# Binding a GFA Family Protein: Nonpolar Surface Amid Charge

The site on this GFA family protein, from an Alphaproteobacteria bacterium, posed a problem of mixed chemistry. Its strands carry hydrophobic side chains alongside charged ones, while its loops expose backbone groups able to form hydrogen bonds. A partner must displace water from such a surface while compensating the polar groups it buries.

Target sequence: MSHVYEGGCHCGTLRVQVTKSEPISRLIDCNCSICTKKGVLHAAVEDSEFSVLKGADKAVTYRFGSGAAQHNYCPDCGIHVFGHPRNSPDRYSVNARCLDDFRTILETAKVIPFDGENHPKDRQG

The starting design was a helical minibinder of 66 residues: GPEEDDYAEAFLNFMLDHADPDNLSPEEIAWYRRHARKVPRAVRREARRMRPRNRRRARRILRLIL

Predicted structure:
């Protein structure tokens, strides 16, 4: 049975879809500086599980430190929707707060704190 | 245990998102070592369960830190 999640930014310019064989059951709450400022909860997915439905050519990309992580934002409303690391191009990190069913996901998902603070590249490089 | 598996998965996802195995500084290696060595068996177990491409990438880095 597949589980399909849609989501996006606030204004509708950027829309995404996640399709998983199992429900989203783990969300990562990293305390690194960028994740804290964004308020993001990460849902890790594979490239086969992720597609951009709308606005892929419009997303604004932010990089810092080593530049490995891509932080993709809506240009119109500023919402961070997903990340795409350059070193693992078959992986995406979706902002679960952008998924339409986020509140339902939270009813059963574990929110896993991860201590990314003080990573050597967390600070502006 | 299940808590260790959760941490190991979060660690591996973070590592794969941020680490460049061809360009890790000694400070980065030390940081990854501290986190991985909290739950080394769980990290190895979760890495074996990853898809082949991610598993290969994880193994390259884990050899430096475990």
């Amino acid at each position: 049975m597949s589980h399909v999640y849609e989501g996006g930014c606030h204004c509708g310019t950027l829309r995404v879809q996640v399709t998983k064989s199992e429900p989203i059951s783990r969300l990562i709450d990293c305390n690194c500086s960028i994740c804290t400022k964004k308020g993001v909860l990460h849902a890790a997915v594979e490239d086969s599980e992720f597609s951009v439905l709308k606005g892929a050519d419009k997303a604004v990309t932010y990089r810092f430190g080593s530049g490995a992580a891509q932080h993709n934002y809506c240009p119109d409303c500023g919402i961070h929707v997903f990340g795409h690391p350059r070193n693992s191009p078959d992986r995406y990190s979706v902002n679960a707060r952008c998924l339409d069913d986020f509140r339902t996901i939270l009813e059963t998902a574990k929110v896993i704190p991860f201590d990314g603070e003080n990573h050597p590249k967390d600070r502006q490089g | 245990g299940p808590e260790e598996d959760d941490y190991a998965e979060a660690f591996l996802n973070f590592m794969l998102d941020h680490a460049d195995p061809d360009n890790l500084s000694p400070e980065e290696i030390a940081w990854y070592r501290r986190h991985a060595r909290k739950v080394p068996r769980a990290v190895r177990r979760e890495a074996r369960r990853m898809r082949p491409r991610n598993r290969r990438r994880a193994r390259r880095i884990l050899r430096l830190i475990l």

All structures and binding effects described here were computed by a predictive model, and none was measured at the bench. Each variant was made by editing the current lead, meaning the best binder up to that point.

## Variant 1: N13Q/F14Y

N13Q/F14Y was predicted to make the binder neither tighter nor looser than the starting design, which remained the current lead. In binder helix 1, N13 had touched target I28 and hydrogen-bonded to target R91, whereas the longer glutamine lay against target A44. Tyrosine at 14 kept phenylalanine's target neighbours, C30, F114, G116 and H119, suggesting room for a hydroxyl.

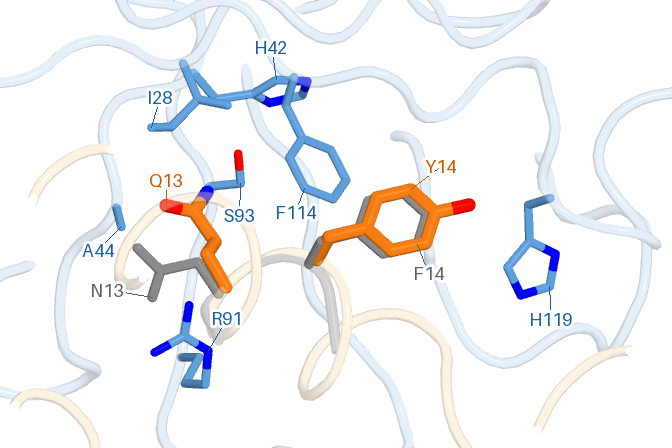
F14Y and N13Q, with old side chains in gray, new ones in orange, and target residues including I28, A44, R91 and F114 in blue. The close-ups each come from a single predicted structure, whose polar contacts are dashed; the text follows the consensus of the predictions, so the two can differ.

## Variant 2: F14Y/R51S

Next came F14Y/R51S, which did not change predicted binding and was not kept. The ring at 14 again held its place. In a binder loop, serine replaced arginine's salt bridge to target E46 with a hydrogen bond and lost the bond to target S48. The binder's own E46 gained a salt bridge to target R26, perhaps compensating.

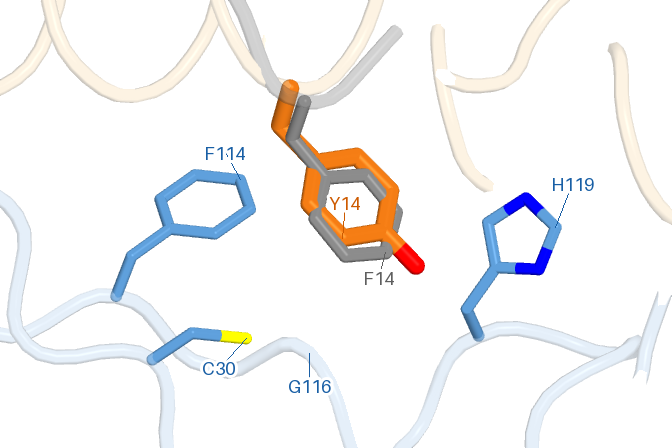
F14Y with target C30, F114, G116 and H119.

## Variant 3: R51S/N54D

Under R51S/N54D, computed affinity held steady, and the current lead stood. Serine only grazed target E46. In helix 4, aspartate gave up asparagine's hydrogen bond to that glutamate and paired with target R91, but sat near the like charges of target E46 and D90. Attraction and repulsion may have cancelled.

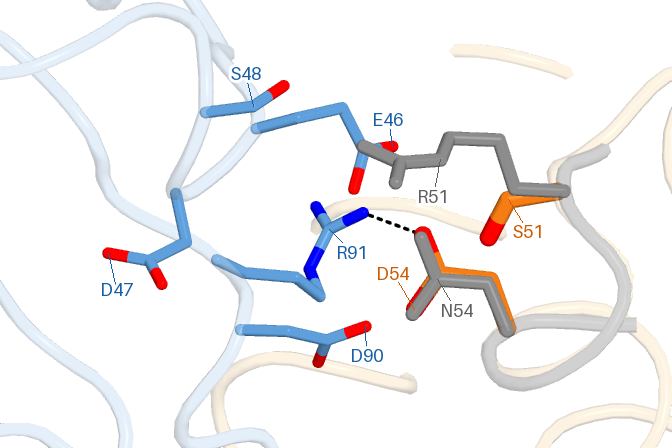
N54D and R51S with target E46, S48, D90 and R91.

## Variant 4: E28K/R51G

The model suggested that E28K/R51G left affinity where it was, so neither edit was adopted. The charge reversal in helix 2 switched the salt bridge from target K121 to D122 while preserving contact with target H119 and P120. This loop apparently offered a partner for either charge. Glycine at 51 lost arginine's salt bridge but hydrogen-bonded to target E46 through its backbone.

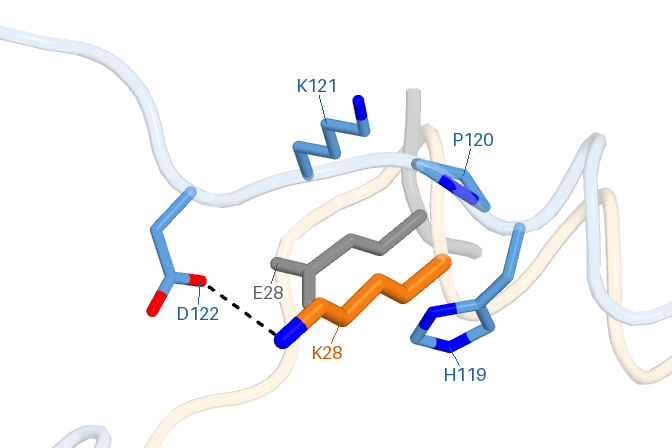
E28K with target H119, P120, K121 and D122.

## Variant 5: E27Q/R57Q

E27Q/R57Q was predicted to make a far looser binder than the current lead and was discarded. Binder E27 had rested on target P120, while R57 had engaged target N87 and S88 and formed a salt bridge with D90. The variant could not be placed reliably on the target. Losing that bridge is a plausible cause, but the edits were not separated.

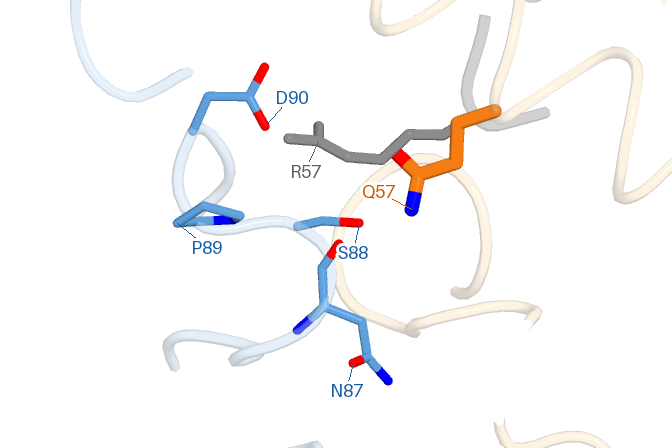
R57Q laid onto the earlier design's pose, with target N87, S88, P89 and D90.

## Variant 6: F14L/E28N

Consider F14L/E28N, which hurt predicted binding and was dropped. No dependable bound structure emerged. Leucine may have filled the space between target C30, F114 and H119 less well than a ring, and neutral asparagine could not retain the salt bridge to target K121.

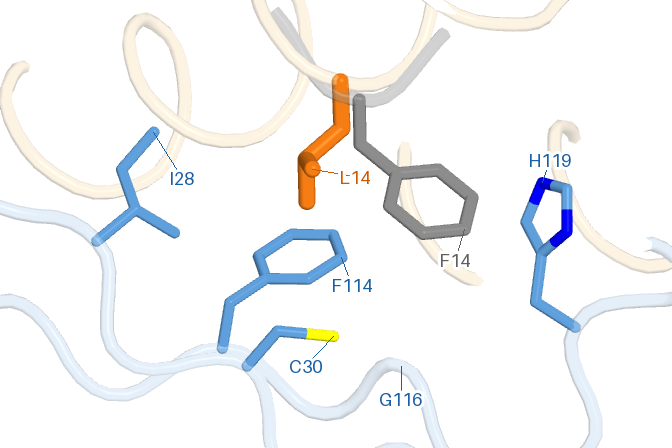
F14L with target I28, C30, F114 and H119.

## Variant 7: A10K/F14R

Under A10K/F14R, modelled affinity fell sharply, and the current lead stayed. Binder A10 had nestled against target I28 and F114, one helical turn from F14. The new binding geometry was uncertain, but placing long cationic side chains against this largely nonpolar patch probably brought crowding and a cost for shedding water.

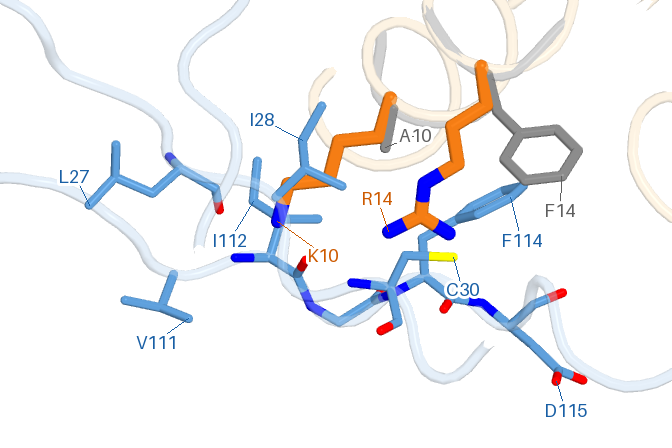
F14R and A10K laid onto the earlier design's pose, with target I28, C30, I112 and F114.

## Variant 8: R53K/N54R

The model indicated that R53K/N54R left affinity about the same, and the pair was not kept. Lysine at 53 lost arginine's contact with target D90. The new arginine at 54 paired with that aspartate, but gave up the hydrogen bond to target E46 and lay near the positive target R91. Gains and losses seemed to balance.

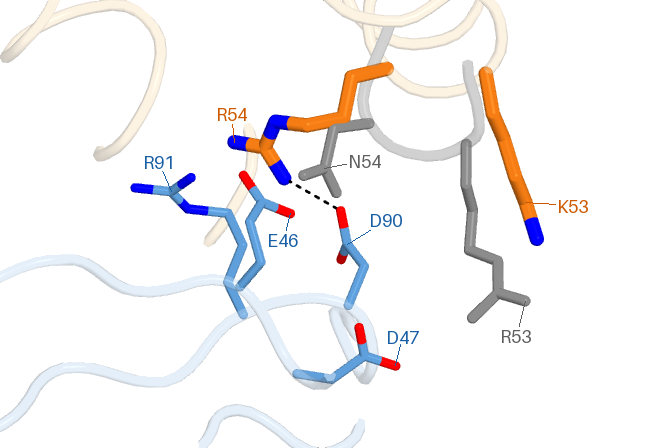
N54R and R53K with target E46, D47, D90 and R91.

## Variant 9: H18N/W31Y

H18N/W31Y was predicted to make a tighter binder, which became the current lead. Histidine at the end of helix 1 had only skimmed the target, whereas N18 formed a backbone hydrogen bond with target S66. In helix 2, tyrosine lost tryptophan's contacts with target F114 and G116, kept N118, H119 and P120, and bonded to the backbone of target D115. Either new hydrogen bond could have contributed.

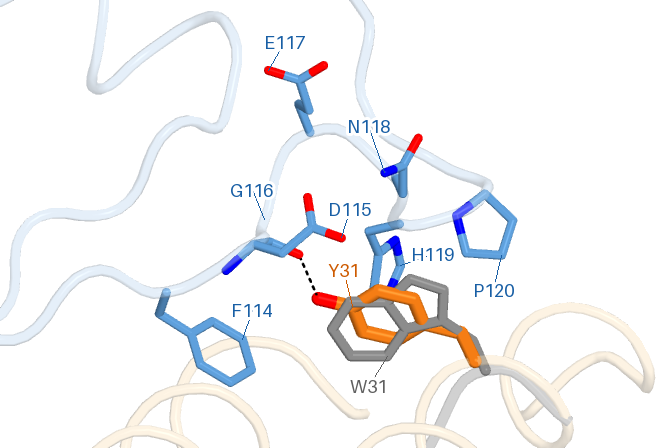
W31Y with target F114, D115, N118, H119 and P120.

## Variant 10: F14M/Y31R

F14M/Y31R came next. It hurt computed binding and was set aside. The variant's position on the target was unresolved, but both edits replaced rings flanking target H119 with flexible chains, which may have fitted that loop less snugly.

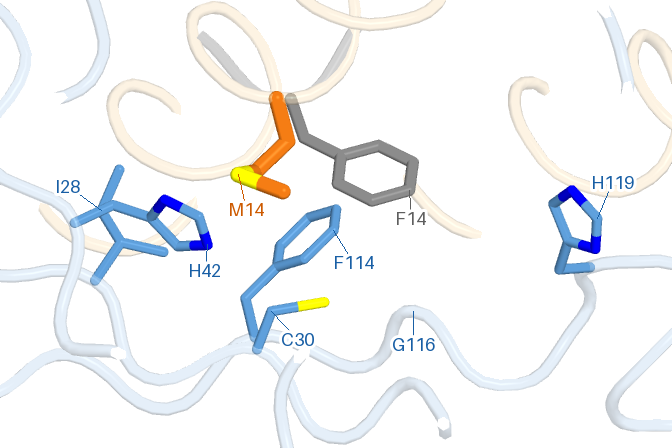
F14M with target I28, C30, F114 and H119.

## Variant 11: E9W/F14Y

Under E9W/F14Y, predicted affinity rose greatly, and both edits entered the current lead. Glutamate in helix 1 had formed a salt bridge with target R26. Tryptophan still lay against that arginine but also covered target I28 and I112, while Y14 kept phenylalanine's partners. Burial of nonpolar surface by the indole is the likelier explanation, since earlier variants containing F14Y were neutral, although E9W was never tried alone.

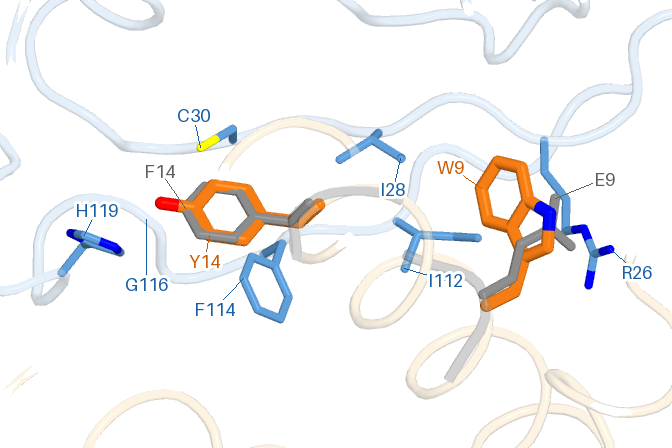
F14Y and E9W with target R26, I28, I112, F114 and H119.

## Variant 12: Y7K/R51S

The model suggested that Y7K/R51S left affinity higher than before, making this the current lead. In helix 1, lysine gave up tyrosine's contact with target F114 and scarcely reached target I112, while binder Y31 now met F114. Serine hydrogen-bonded to target E46, and binder E46 paired with target R26. R51S had appeared in neutral variants, so these contacts do not fully explain the gain.

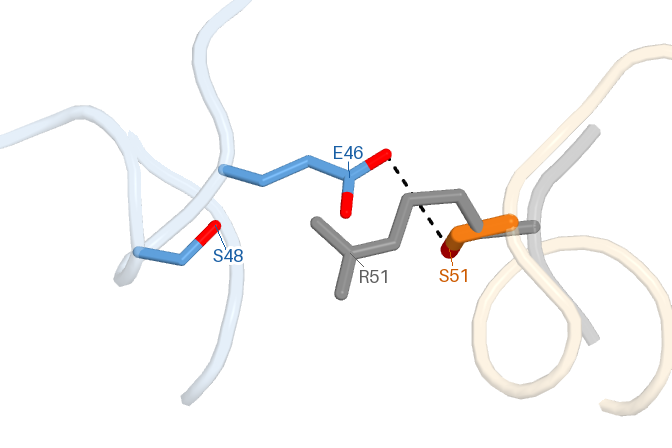
R51S with target E46 and S48.

## Variant 13: W9F/N18H

W9F/N18H was predicted to bind neither more tightly nor more loosely than the current lead, which was retained. Phenylalanine kept target R26 and I28 but not I112, and histidine lost the backbone bond to target S66. A smaller ring therefore seemed adequate at 9, and the S66 bond dispensable, perhaps because binder A10 gained contact with target I28 and F114.

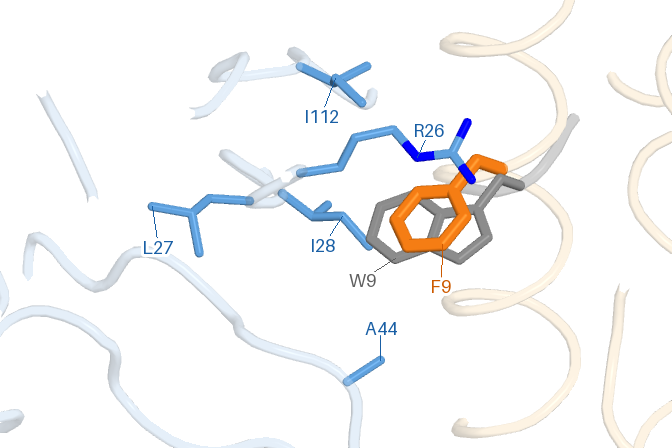
W9F with target R26, I28 and I112.

## Variant 14: E28F/H35W

Take E28F/H35W, which badly hurt modelled binding and was rejected. Phenylalanine stayed against target H119 and P120 but forfeited the K121 salt bridge. Farther along helix 2, tryptophan met target F114 as histidine had, while binder Y31 lost that contact. The missing charge, the added bulk or both may have unsettled the fit.

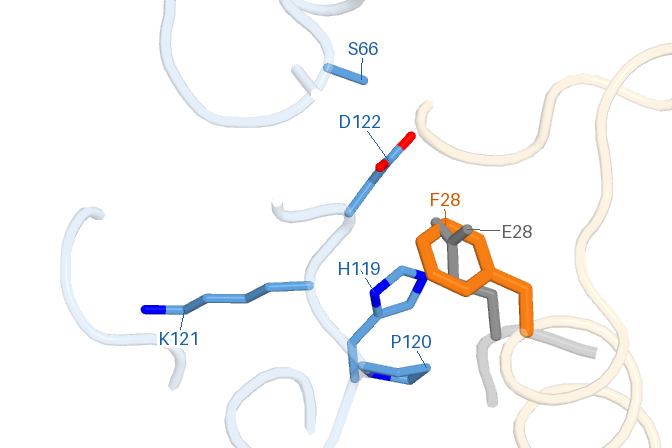
E28F with target H119, P120, K121 and D122.

## Variant 15: N13S/Y14L

Under N13S/Y14L, expected affinity went down, leaving the current lead in place. The shorter serine lost asparagine's hydrogen bond to target R91. Leucine touched target I28, C30 and F114 but no longer reached G116 or H119, consistent with a ring spanning this part of the site better.

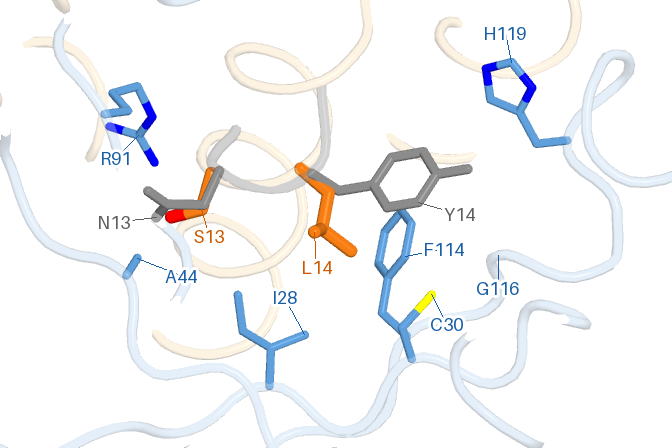
Y14L and N13S with target I28, C30, R91, F114 and H119.

## Variant 16: Y14D/Y31T

The model indicated that Y14D/Y31T left affinity far lower, and it was not carried forward. Aspartate hydrogen-bonded to target H119 but lost C30 and G116, and placed a charge against target F114. Threonine retained only target P120, losing the bond to the D115 backbone. Removing both rings probably left much of this surface poorly covered.

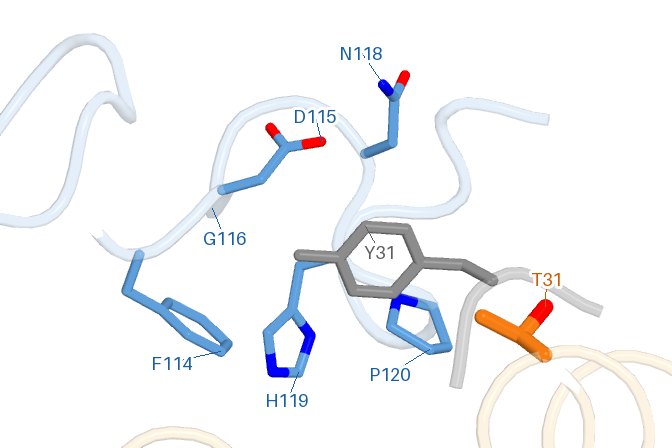
Y31T with target F114, D115, N118, H119 and P120.

## Variant 17: L16E/N18Y

L16E/N18Y was predicted to make a looser binder than the current lead and was dropped. In helix 1, glutamate kept leucine's contacts and added a hydrogen bond to target S88. Tyrosine kept the backbone bond to target S66 and reached target F64, A69 and H71. These added contacts do not explain the decline, though partly burying a carboxylate can be costly.

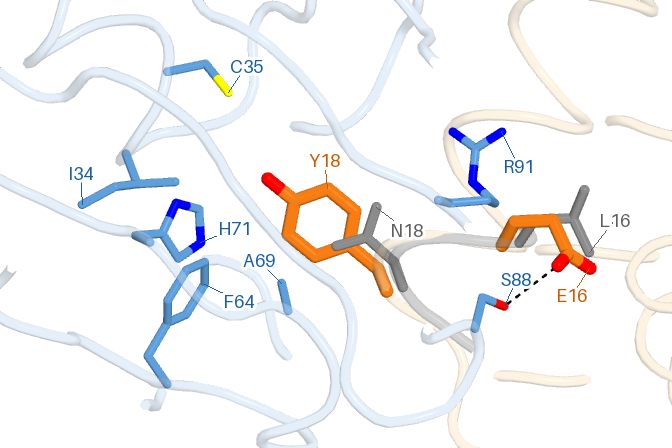
N18Y and L16E with target F64, A69, H71, S88 and R91.

## Variant 18: Y32N/E46A

As for Y32N/E46A, it severely hurt predicted binding and was discarded. Asparagine in helix 2 preserved tyrosine's hydrogen bond to target H119, but alanine in binder helix 3 removed the salt bridge to target R26. Binder N18, D20 and Y31 also lost contacts, suggesting a broader shift that either edit could have caused.

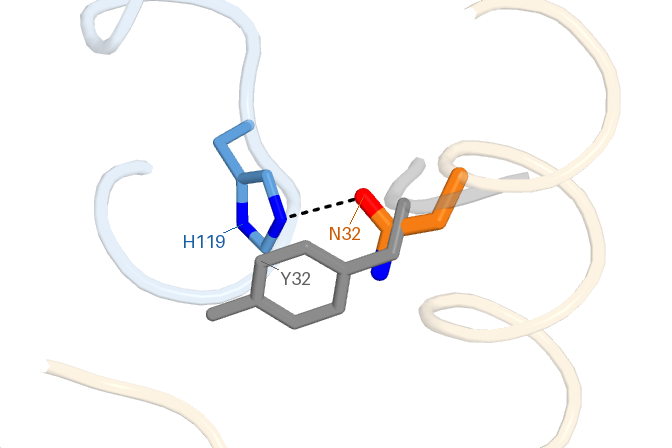
Y32N with target H119.

## Variant 19: F11V/N13H

Under F11V/N13H, computed affinity went down, and the current lead stood. In helix 1, valine still touched target F114, and histidine kept asparagine's contacts with target A44 and R91. The cause was not evident locally, although binder D20 lost its salt bridge to target R86 and Y31 parted from target F114.

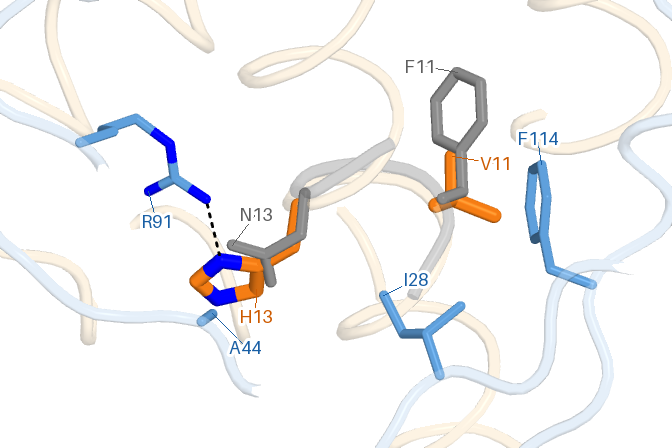
N13H and F11V with target I28, A44, R91 and F114.

## The resulting design: Y7K/E9W/F14Y/H18N/W31Y/R51S

The best design overall was variant 12, which also carried the edits of variants 9 and 11. Its interface was modelled with confidence, and its predicted binding was far better than at the start.

Final sequence: GPEEDDKAWAFLNYMLDNADPDNLSPEEIAYYRRHARKVPRAVRREARRMSPRNRRRARRILRLIL

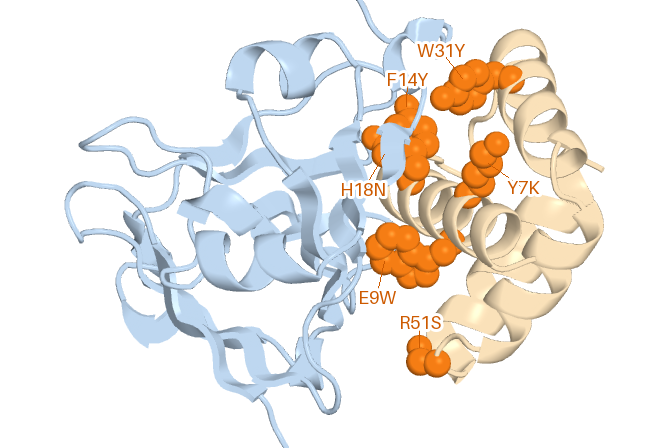
The final complex, with the target pale blue, the binder pale orange, and side chains that differ from the start as orange spheres.

## What this target wants from a binder

The predictions favored an aromatic core. Binder position 9 suited tryptophan or phenylalanine over target R26 and I28, position 14 suited tyrosine or phenylalanine between target C30, F114 and H119, and position 31 suited a tyrosine that covered the target's H119 loop while bonding to the D115 backbone.

Around this core, the favored design matched charges: binder D6 with target R26 and K110, binder D17 with target R91, binder D20 with target R86, binder E28 with target K121, binder E46 with target R26, and binder R57 with target D90. Lysine was tolerated at binder position 28, where it found another partner, and positions 51, 53 and 54 accepted the replacements tried.

Because edits came in pairs, the warnings apply to combinations. The predictions disfavored those that removed the ring at 14, put charge on the nonpolar patch, or neutralized binder residue 28, 46 or 57. They also favored keeping binder F11 with N13, and L16 with N18, over replacements that preserved or even added local contacts.